# Redesigning a minibinder for a PadR family regulator

Our target is a PadR family transcriptional regulator from Sphingomonas.

Target sequence: MTGSVTSFGGDAAMDDQLVELAILGILAERSEVYPPYLVSELRRRAPMLRVELVGPVLERLWRERRVARLWHRYLLPDRVPTVRARWLSMIEHSRTSRAAREAAGAAYDDGQALLQTWDGWRIGAVDA

Starting binder: MYEVTGSIILLLAYFSPDAIIDKEKGEIIIYLDKKRSVKIHGGKFYDQNGKEITAKTFLERLKAYAEKNSAALLFIVELLMA

Predicted starting complex, target first:
């Protein structure tokens, strides 16, 4: 496959920049983003984009510390304290409400993993 | 450190809820409010009266629009202006 079939503007560096800008814009709207959902949103909002670049661009943004990565989700770095606080609050509420515990069962386990990966994220960033 | 290019302008239009993209005429119109708009045609920017404006003025007006209409657009515009 040629790299130019879906290109707009004519070159691969521009395609990367367009996907980068779009990703960062979508992250500004959300607290955290699951990559397949991000691909779906980008296809819907900006059909010009080469969405196969989402993975590589996210990886680059993560290495450049322009996005944070928590398990399988991405978010703007300044959102990390808010996300941690929200997960902590949700975990506390699920302990005290049976209905909330049932609705947040898998989310409770993910919340514990998320909280620990924040420290792991810092550890990984230092090791990398 | 992005240069504003035709591809980036098109991206801005796609992220602008009140934009009309006319691929056949090769022009884009973004309605900023009830009285104001910007048109992009032939690599140049024009206000609602047909007066040419700079890319800087275009981004400043789009930023003001985005502050009220789209968090994604605002973030992208701010990145372009940084």
């Amino acid at each position: 496959m040629t790299g130019s079939v879906t290109s707009f503007g004519g070159d691969a560096a521009m395609d990367d920049q367009l996907v980068e800008l779009a990703i960062l814009g979508i992250l500004a709207e959300r607290s955290e983003v699951y990559p397949p959902y991000l691909v779906s949103e980008l296809r819907r909002r900006a059909p010009m984009l080469r969405v196969e670049l989402v993975g590589p661009v996210l990886e680059r943004l993560w290495r450049e510390r322009r996005v944070a990565r928590l398990w399988h989700r991405y978010l703007l770095p300044d959102r990390v304290p808010t996300v941690r606080a929200r997960w902590l609050s949700m975990i506390e509420h699920s302990r005290t409400s049976r209905a909330a515990r049932e609705a947040a069962g898998a989310a409770y386990d993910d919340g514990q993993a998320l909280l620990q990966t924040w420290d792991g994220w810092r550890i990984g960033a230092v090791d990398a | 450190m992005y240069e504003v290019t035709g591809s980036i302008i098109l991206l801005l239009a796609y992220f602008s809820p009140d934009a009309i993209i006319d691929k056949e005429k090769g022009e884009i119109i973004i309605y900023l409010d009830k009285k104001r708009s910007v048109k992009i045609h032939g690599g140049k920017f024009y206000d609602q009266n047909g007066k040419e404006i700079t890319a800087k003025t275009f981004l400043e007006r789009l930023k003001a629009y985005a502050e009220k209409n789209s968090a994604a657009l605002l973030f992208i515009v701010e990145l372009l202006m940084a």

None of these binders has been made or tested; every structure and outcome is a prediction.

## Round 1

With Phe75Ala + Leu79Asn, the binder is predicted to bind far more readily than the starting design. In its helix 3, Phe75 lay against target Leu24, Ala28 and Leu76, whereas alanine only grazes Leu24, Gly25 and Ala28. Binder position 79 keeps target Leu24 but gives up Leu21. The pose shifts, and binder Tyr2 loses its packing on target Glu20 and Leu21 and its hydrogen bond to Arg66.

Perhaps less bulk lets the helix settle better, though we cannot credit either substitution alone. We keep both in our reference, the running best against which each variant is compared.

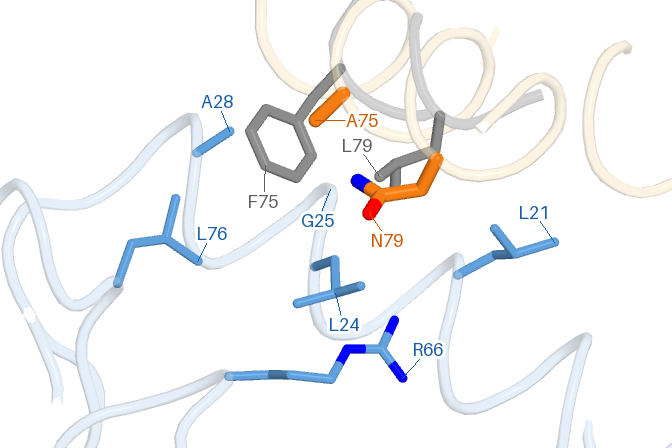
Phe75Ala + Leu79Asn near target Leu21, Leu24 and Ala28, with old side chains gray, new ones orange and target residues blue. Here and below, any dashes link polar atoms that lie close in one sampled model; the text goes by what most predictions agree on, which may be fewer bonds.

## Round 2

What Phe15Tyr + Ala72Leu does to predicted binding is weaken it greatly. In the reference, Phe15 on binder helix 1 meets target Ala22, Ile26 and Arg45, while Ala72 on helix 3 sits against target Gly25 and Glu29. The variant has no reliable pose, so we can only suspect a poorly accommodated hydroxyl or an oversized leucine.

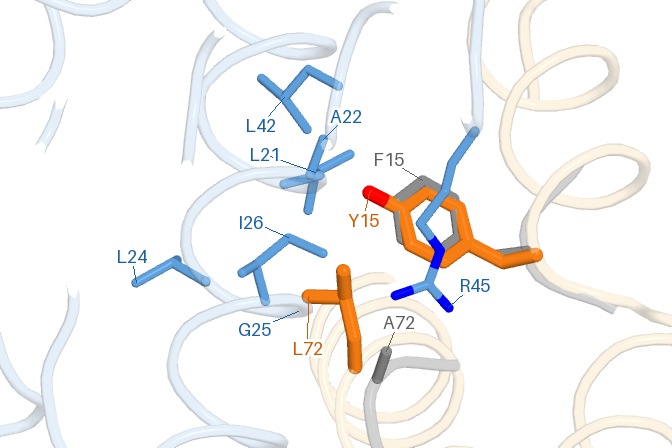
Phe15Tyr + Ala72Leu, overlaid on the reference pose near target Ala22, Gly25 and Ile26.

## Round 3

For Ile8Met + Ala72Glu, the computed effect is strongly unfavorable. Binder Ile8, in helix 1, rested on target Met14 and Leu18, but now the binder cannot be placed with confidence. Glutamate at binder position 72 may crowd target Gly25 and repel Glu29.

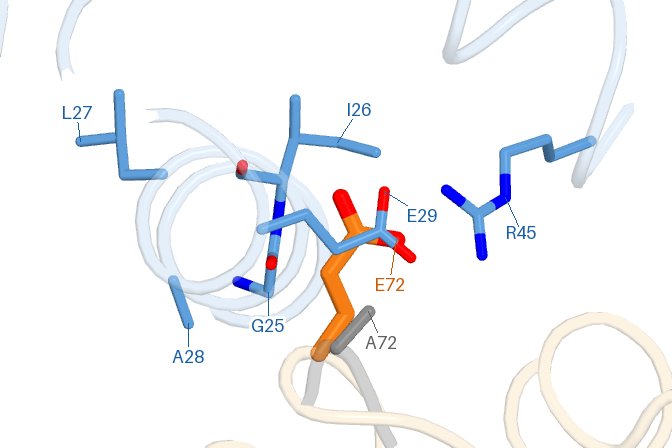
Ala72Glu, overlaid on the reference pose near target Gly25 and Glu29.

## Round 4

Introducing Leu10Gln + Leu80Asn sharply decreases predicted affinity. Binder Leu10 in helix 1 covered target Met48, and binder Leu80 in helix 3 covered target Leu21. No dependable pose emerges; plausibly, polar amides are poor partners for those greasy side chains.

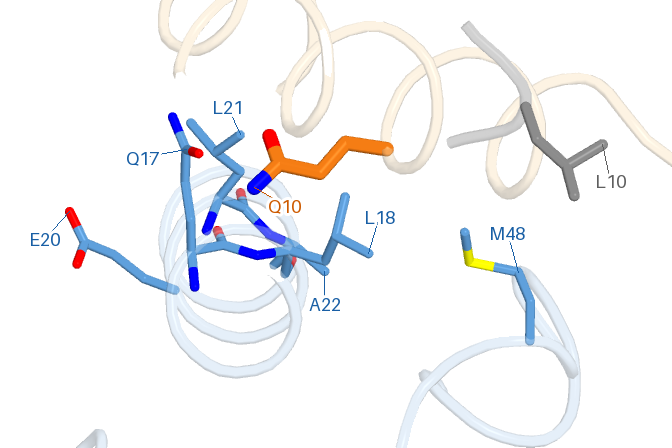
Leu10Gln, overlaid on the reference pose with target Leu18, Leu21 and Met48.

## Round 5

Owing to Ile9Ala + Leu10Arg, the modelled complex strengthens, and both join the reference. Binder position 9, in helix 1, makes no lasting target contact before or after. Binder Arg10 lies against target Met48 as leucine did, presumably using the hydrocarbon stretch of its side chain. The contacts don't explain this gain.

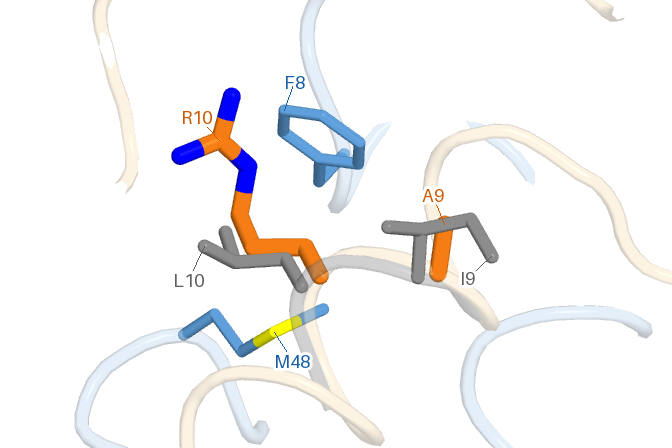
Ile9Ala + Leu10Arg, with target Phe8 and Met48.

## Round 6

Carrying Ala75Phe + Leu80Tyr, the binder is expected to bind much less readily. Its restored Phe75 presses on target Leu24, Gly25, Ala28 and Leu76, while its Tyr80 keeps leucine's contact with target Leu21. So fuller contact need not mean a better fit. Bulk at 75 may hold the helix away, although tyrosine could share the blame.

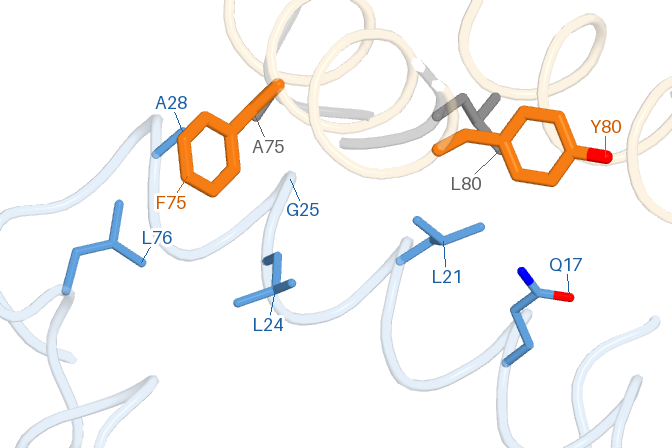
Ala75Phe + Leu80Tyr beside target Leu21, Leu24, Ala28 and Leu76.

## Round 7

What Phe15Val + Ala72Gly does is weaken modelled binding severely. Binder Val15 loses target Ala22 and Ile26 and scarcely reaches Arg45. Binder Gly72 only skims target Gly25, Ala28 and Glu29, and binder Leu11 loses target Leu49. These smaller residues probably leave gaps, and glycine may also loosen the helix.

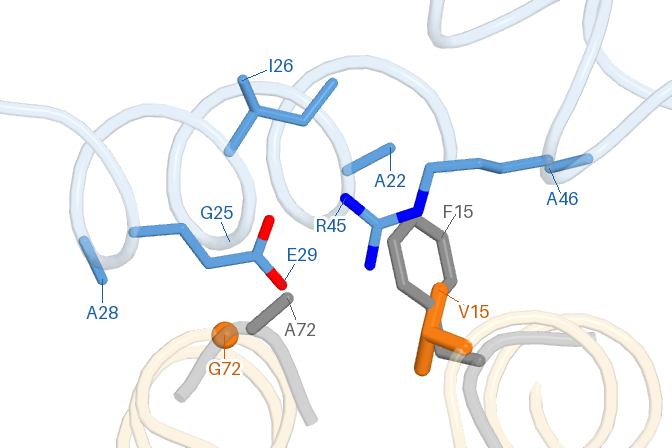
Phe15Val + Ala72Gly, with target Ala22, Gly25, Glu29 and Arg45.

## Round 8

Next is Ala72Asn + Ile76Tyr, and the prediction is heavily unfavorable. Binder Ile76, a helical turn from Ala72, leaned on target Leu21. We have no trustworthy new pose, but enlarging both residues could keep helix 3 from lying close to the target.

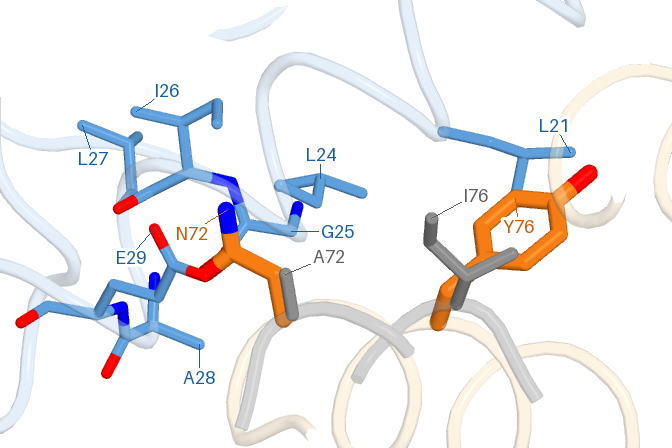
Ala72Asn + Ile76Tyr, overlaid on the reference pose near target Leu21, Gly25 and Glu29.

## Round 9

Introducing Gly6Leu + Ile76Phe greatly lowers computed affinity. Gly6, in binder helix 1, had no persistent target contact, and the variant's placement is uncertain. Like tyrosine, phenylalanine at binder position 76 may be too bulky beside target Leu21, though we cannot exclude an effect of the new leucine.

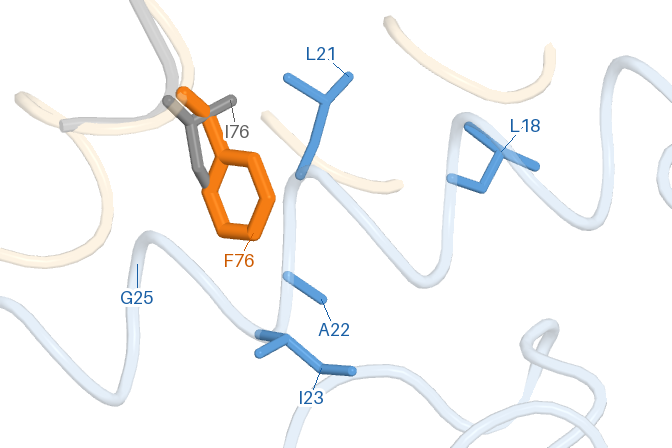
Ile76Phe, overlaid on the reference pose near target Leu21, Ala22 and Gly25.

## Round 10

With Arg10Phe + Ala72Gln, the predicted complex weakens dramatically. The old side chains met target Met48 and the Gly25–Glu29 patch, respectively; the new ones cannot be reliably located. Every enlargement of binder Ala72 has gone this way, suggesting a tight space, but each came with another substitution.

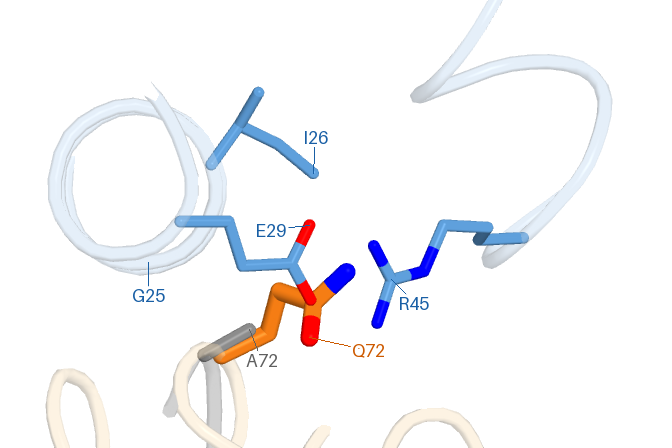
Ala72Gln, overlaid on the reference pose near target Gly25 and Glu29.

## Round 11

Given Tyr2Lys + Ile40Val, the binder is predicted to bind more readily, and we carry both forward. In a binder loop, Tyr2 had no stable target contact left, and lysine just brushes target Gln17. Binder position 40, in strand 3, has no steady partner on the target either way. So small a change in contacts leaves the improvement unexplained.

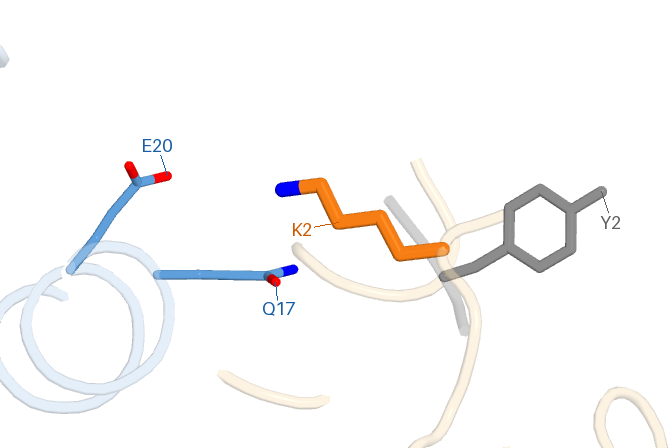
Tyr2Lys near target Gln17 and Glu20.

## Round 12

What Lys2Tyr + Ala75Val does to expected binding is weaken it. Binder Tyr2 now rests on target Gln17, and binder Val75 bears on target Leu24 and Ala28, which alanine only grazed. Meanwhile, binder Leu11 loses target Leu49. Extra bulk at 75 may nudge the binder out of position, but undoing the lysine could also matter.

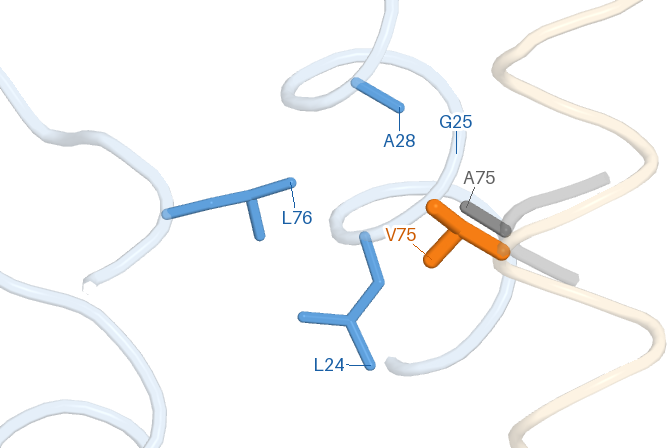
Ala75Val beside target Leu24, Gly25 and Ala28.

## Round 13

For Tyr14Phe + Val40Tyr, the computed effect is about neutral, so the reference stands. In binder helix 1, Phe14 keeps tyrosine's contacts with target Arg45 and the loop residues Ala46, Pro47 and Met48. Binder position 40 stays off the interface, while binder Ala71 picks up target Glu29. The ring at 14 seems to matter more than its hydroxyl.

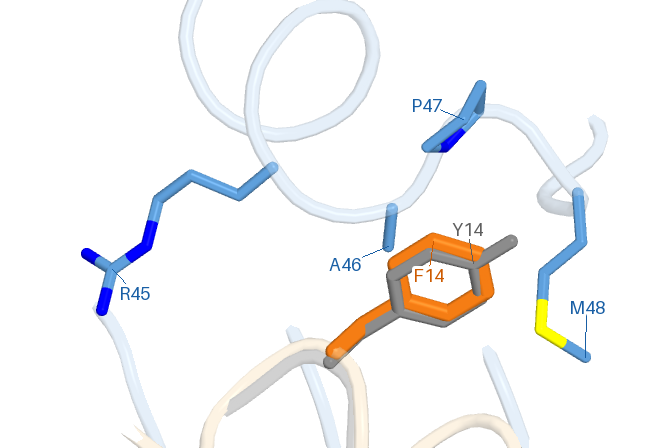
Tyr14Phe against target Arg45, Ala46, Pro47 and Met48.

## Round 14

Introducing Leu11Phe + Ala71Leu cuts predicted affinity steeply. In binder helix 1, Phe11 retains target Leu18, Leu21 and Leu49 and adds Ala22. In helix 3, position 71 moves from target Ala28 to Glu29. But notice the cost elsewhere: binder Thr5 and Ser7 lose target Met14, and Ser7 also loses Leu18. The ring may lever the start of helix 1 away.

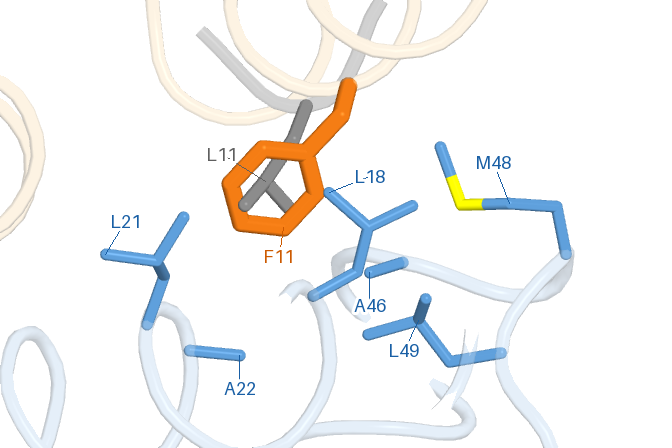
Leu11Phe among target Leu18, Leu21, Ala22 and Leu49.

## Round 15

Owing to Ile8Leu + Ala71Met, the modelled complex weakens. Binder Ile8 sat on target Met14, whereas leucine only brushes Leu18 and Leu21. Binder Met71 trades target Ala28 for Glu29. Either the altered branching at 8 or the extra length at 71 could be responsible.

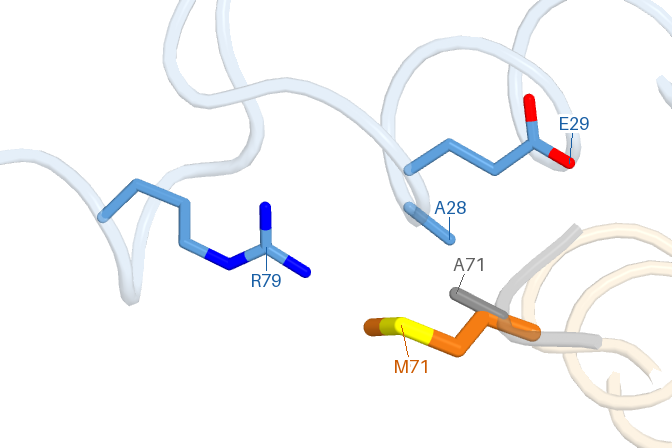
Ala71Met near target Ala28, Glu29 and Arg79.

## Round 16

With Lys2Arg + Phe15Leu, the binder is expected to bind about as before, and we keep the reference. Binder Arg2 lies against target Gln17 and hydrogen-bonds to it; binder Leu15 holds target Ala22 and Arg45 but loses Ile26. Binder Leu11, Ala71 and Asn79 gain packing on target Ala22, Glu29 and Leu21, respectively. These gains may offset the missing ring.

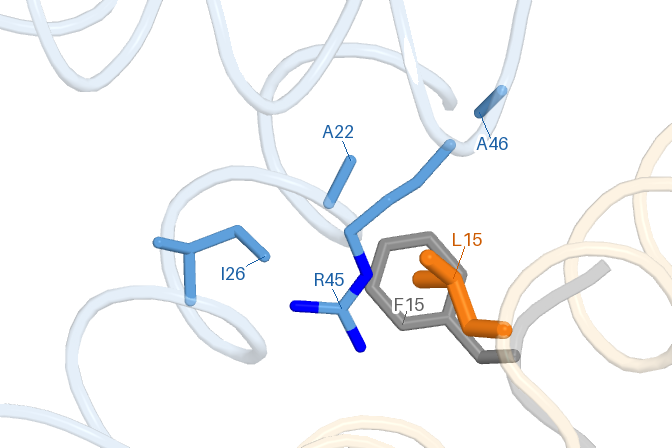
Phe15Leu beside target Ala22, Ile26 and Arg45.

## Round 17

Now take Tyr14Trp + Ala75Gly: the predicted effect is very unfavorable. Binder Trp14 keeps target Ala46 and Met48 but loses Arg45 and Pro47, and binder Gly75 grazes only target Ala28. Binder Ala71 and Asn79 gain target Glu29 and Leu24, yet binder Ile8, Arg10 and Leu11 lose target Met14, Met48 and Leu49, respectively. Tryptophan may displace helix 1, or glycine may destabilize helix 3.

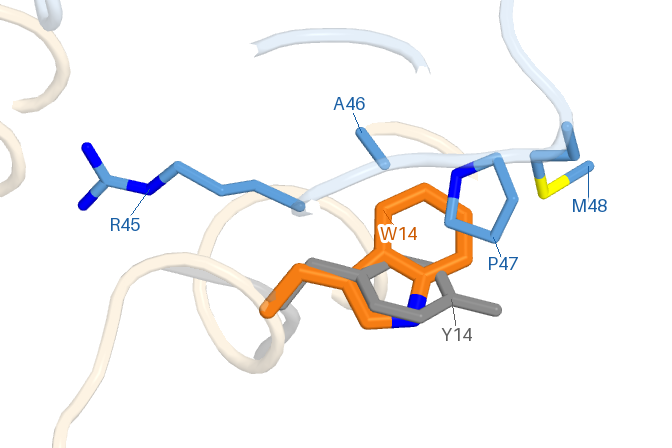
Tyr14Trp, with target Arg45, Ala46, Pro47 and Met48.

## Round 18

Introducing Arg10Leu + Ala71Pro leaves computed affinity roughly unchanged, and neither is kept. Binder Leu10 retains target Met48 and adds target Phe8. Binder Pro71 only skims target Ala28 and Glu29, while binder Tyr14 loses target Arg45. A positive charge at binder position 10 therefore appears dispensable.

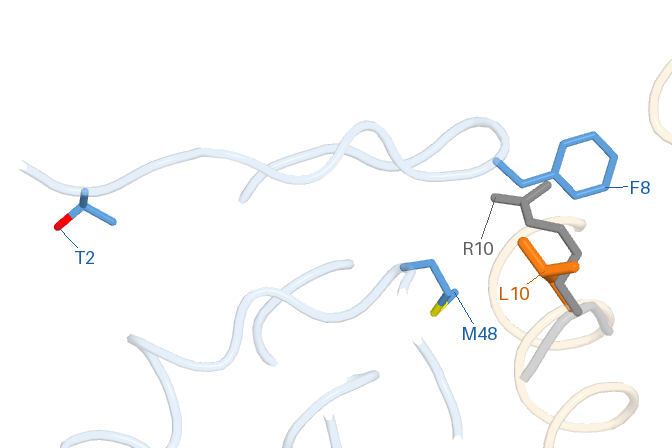
Arg10Leu near target Thr2, Phe8 and Met48.

## Round 19

Owing to Phe15Arg + Asn79Gln, the predicted complex becomes far weaker. Binder Asn79 made only glancing contact with target Leu21, Leu24 and Arg66, and the variant has no convincing pose. Arginine at binder position 15 would bring a charge to target Ala22 and Ile26, beside the like-charged Arg45, which makes it a plausible culprit.

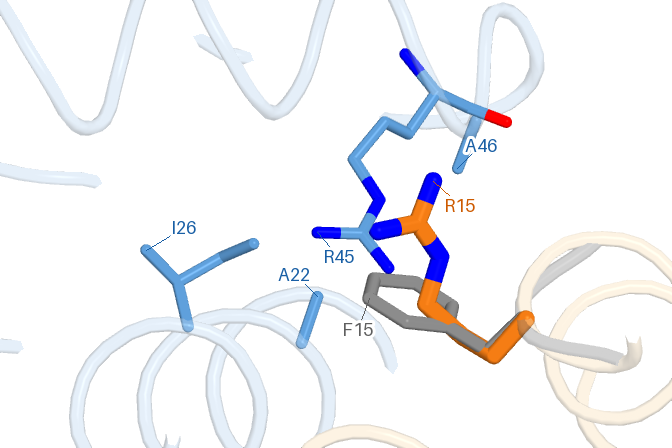
Phe15Arg, overlaid on the reference pose near target Ala22, Ile26 and Arg45.

## What this target wants

Our best design is the reference from round 11, predicted to bind far better than the start. It carries Tyr2Lys + Ile9Ala + Leu10Arg + Ile40Val + Phe75Ala + Leu79Asn.

Final binder: MKEVTGSIARLLAYFSPDAIIDKEKGEIIIYLDKKRSVKVHGGKFYDQNGKEITAKTFLERLKAYAEKNSAALLAIVENLMA

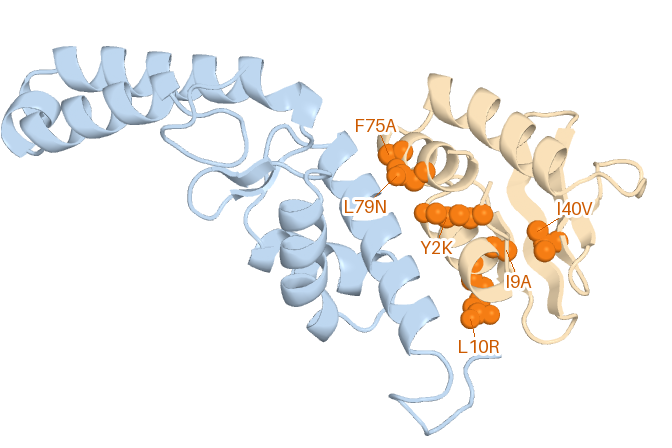
The final complex, with the target pale blue, the binder pale orange and side chains that differ from the start as orange spheres.

The predictions favor a largely hydrophobic interface carried by two binder helices. In and just before helix 1, Thr5, Ser7 and Ile8 cover target Met14, while binder Leu11 meets target Leu18, Leu21 and Leu49. They favor arginine or leucine at binder position 10 against target Met48, tyrosine or phenylalanine at 14 along the target loop, and phenylalanine, or possibly leucine, at 15 against target Ala22 and Arg45.

On binder helix 3, they favor alanine at 71, 72 and 75, facing the target helix around Gly25 and Ala28, with aliphatic Ile76 and Leu80 against target Leu21 and asparagine at binder position 79.

Because substitutions came in pairs, what to avoid is an inference. On the binder, the predictions argue against enlarging 72 or 75 or reducing them to glycine, against aromatic rings at 11, 76 or 80, and against tryptophan at 14 or a small or polar residue at 15. Above all, they favor side chains sized to let both helices lie against the target together.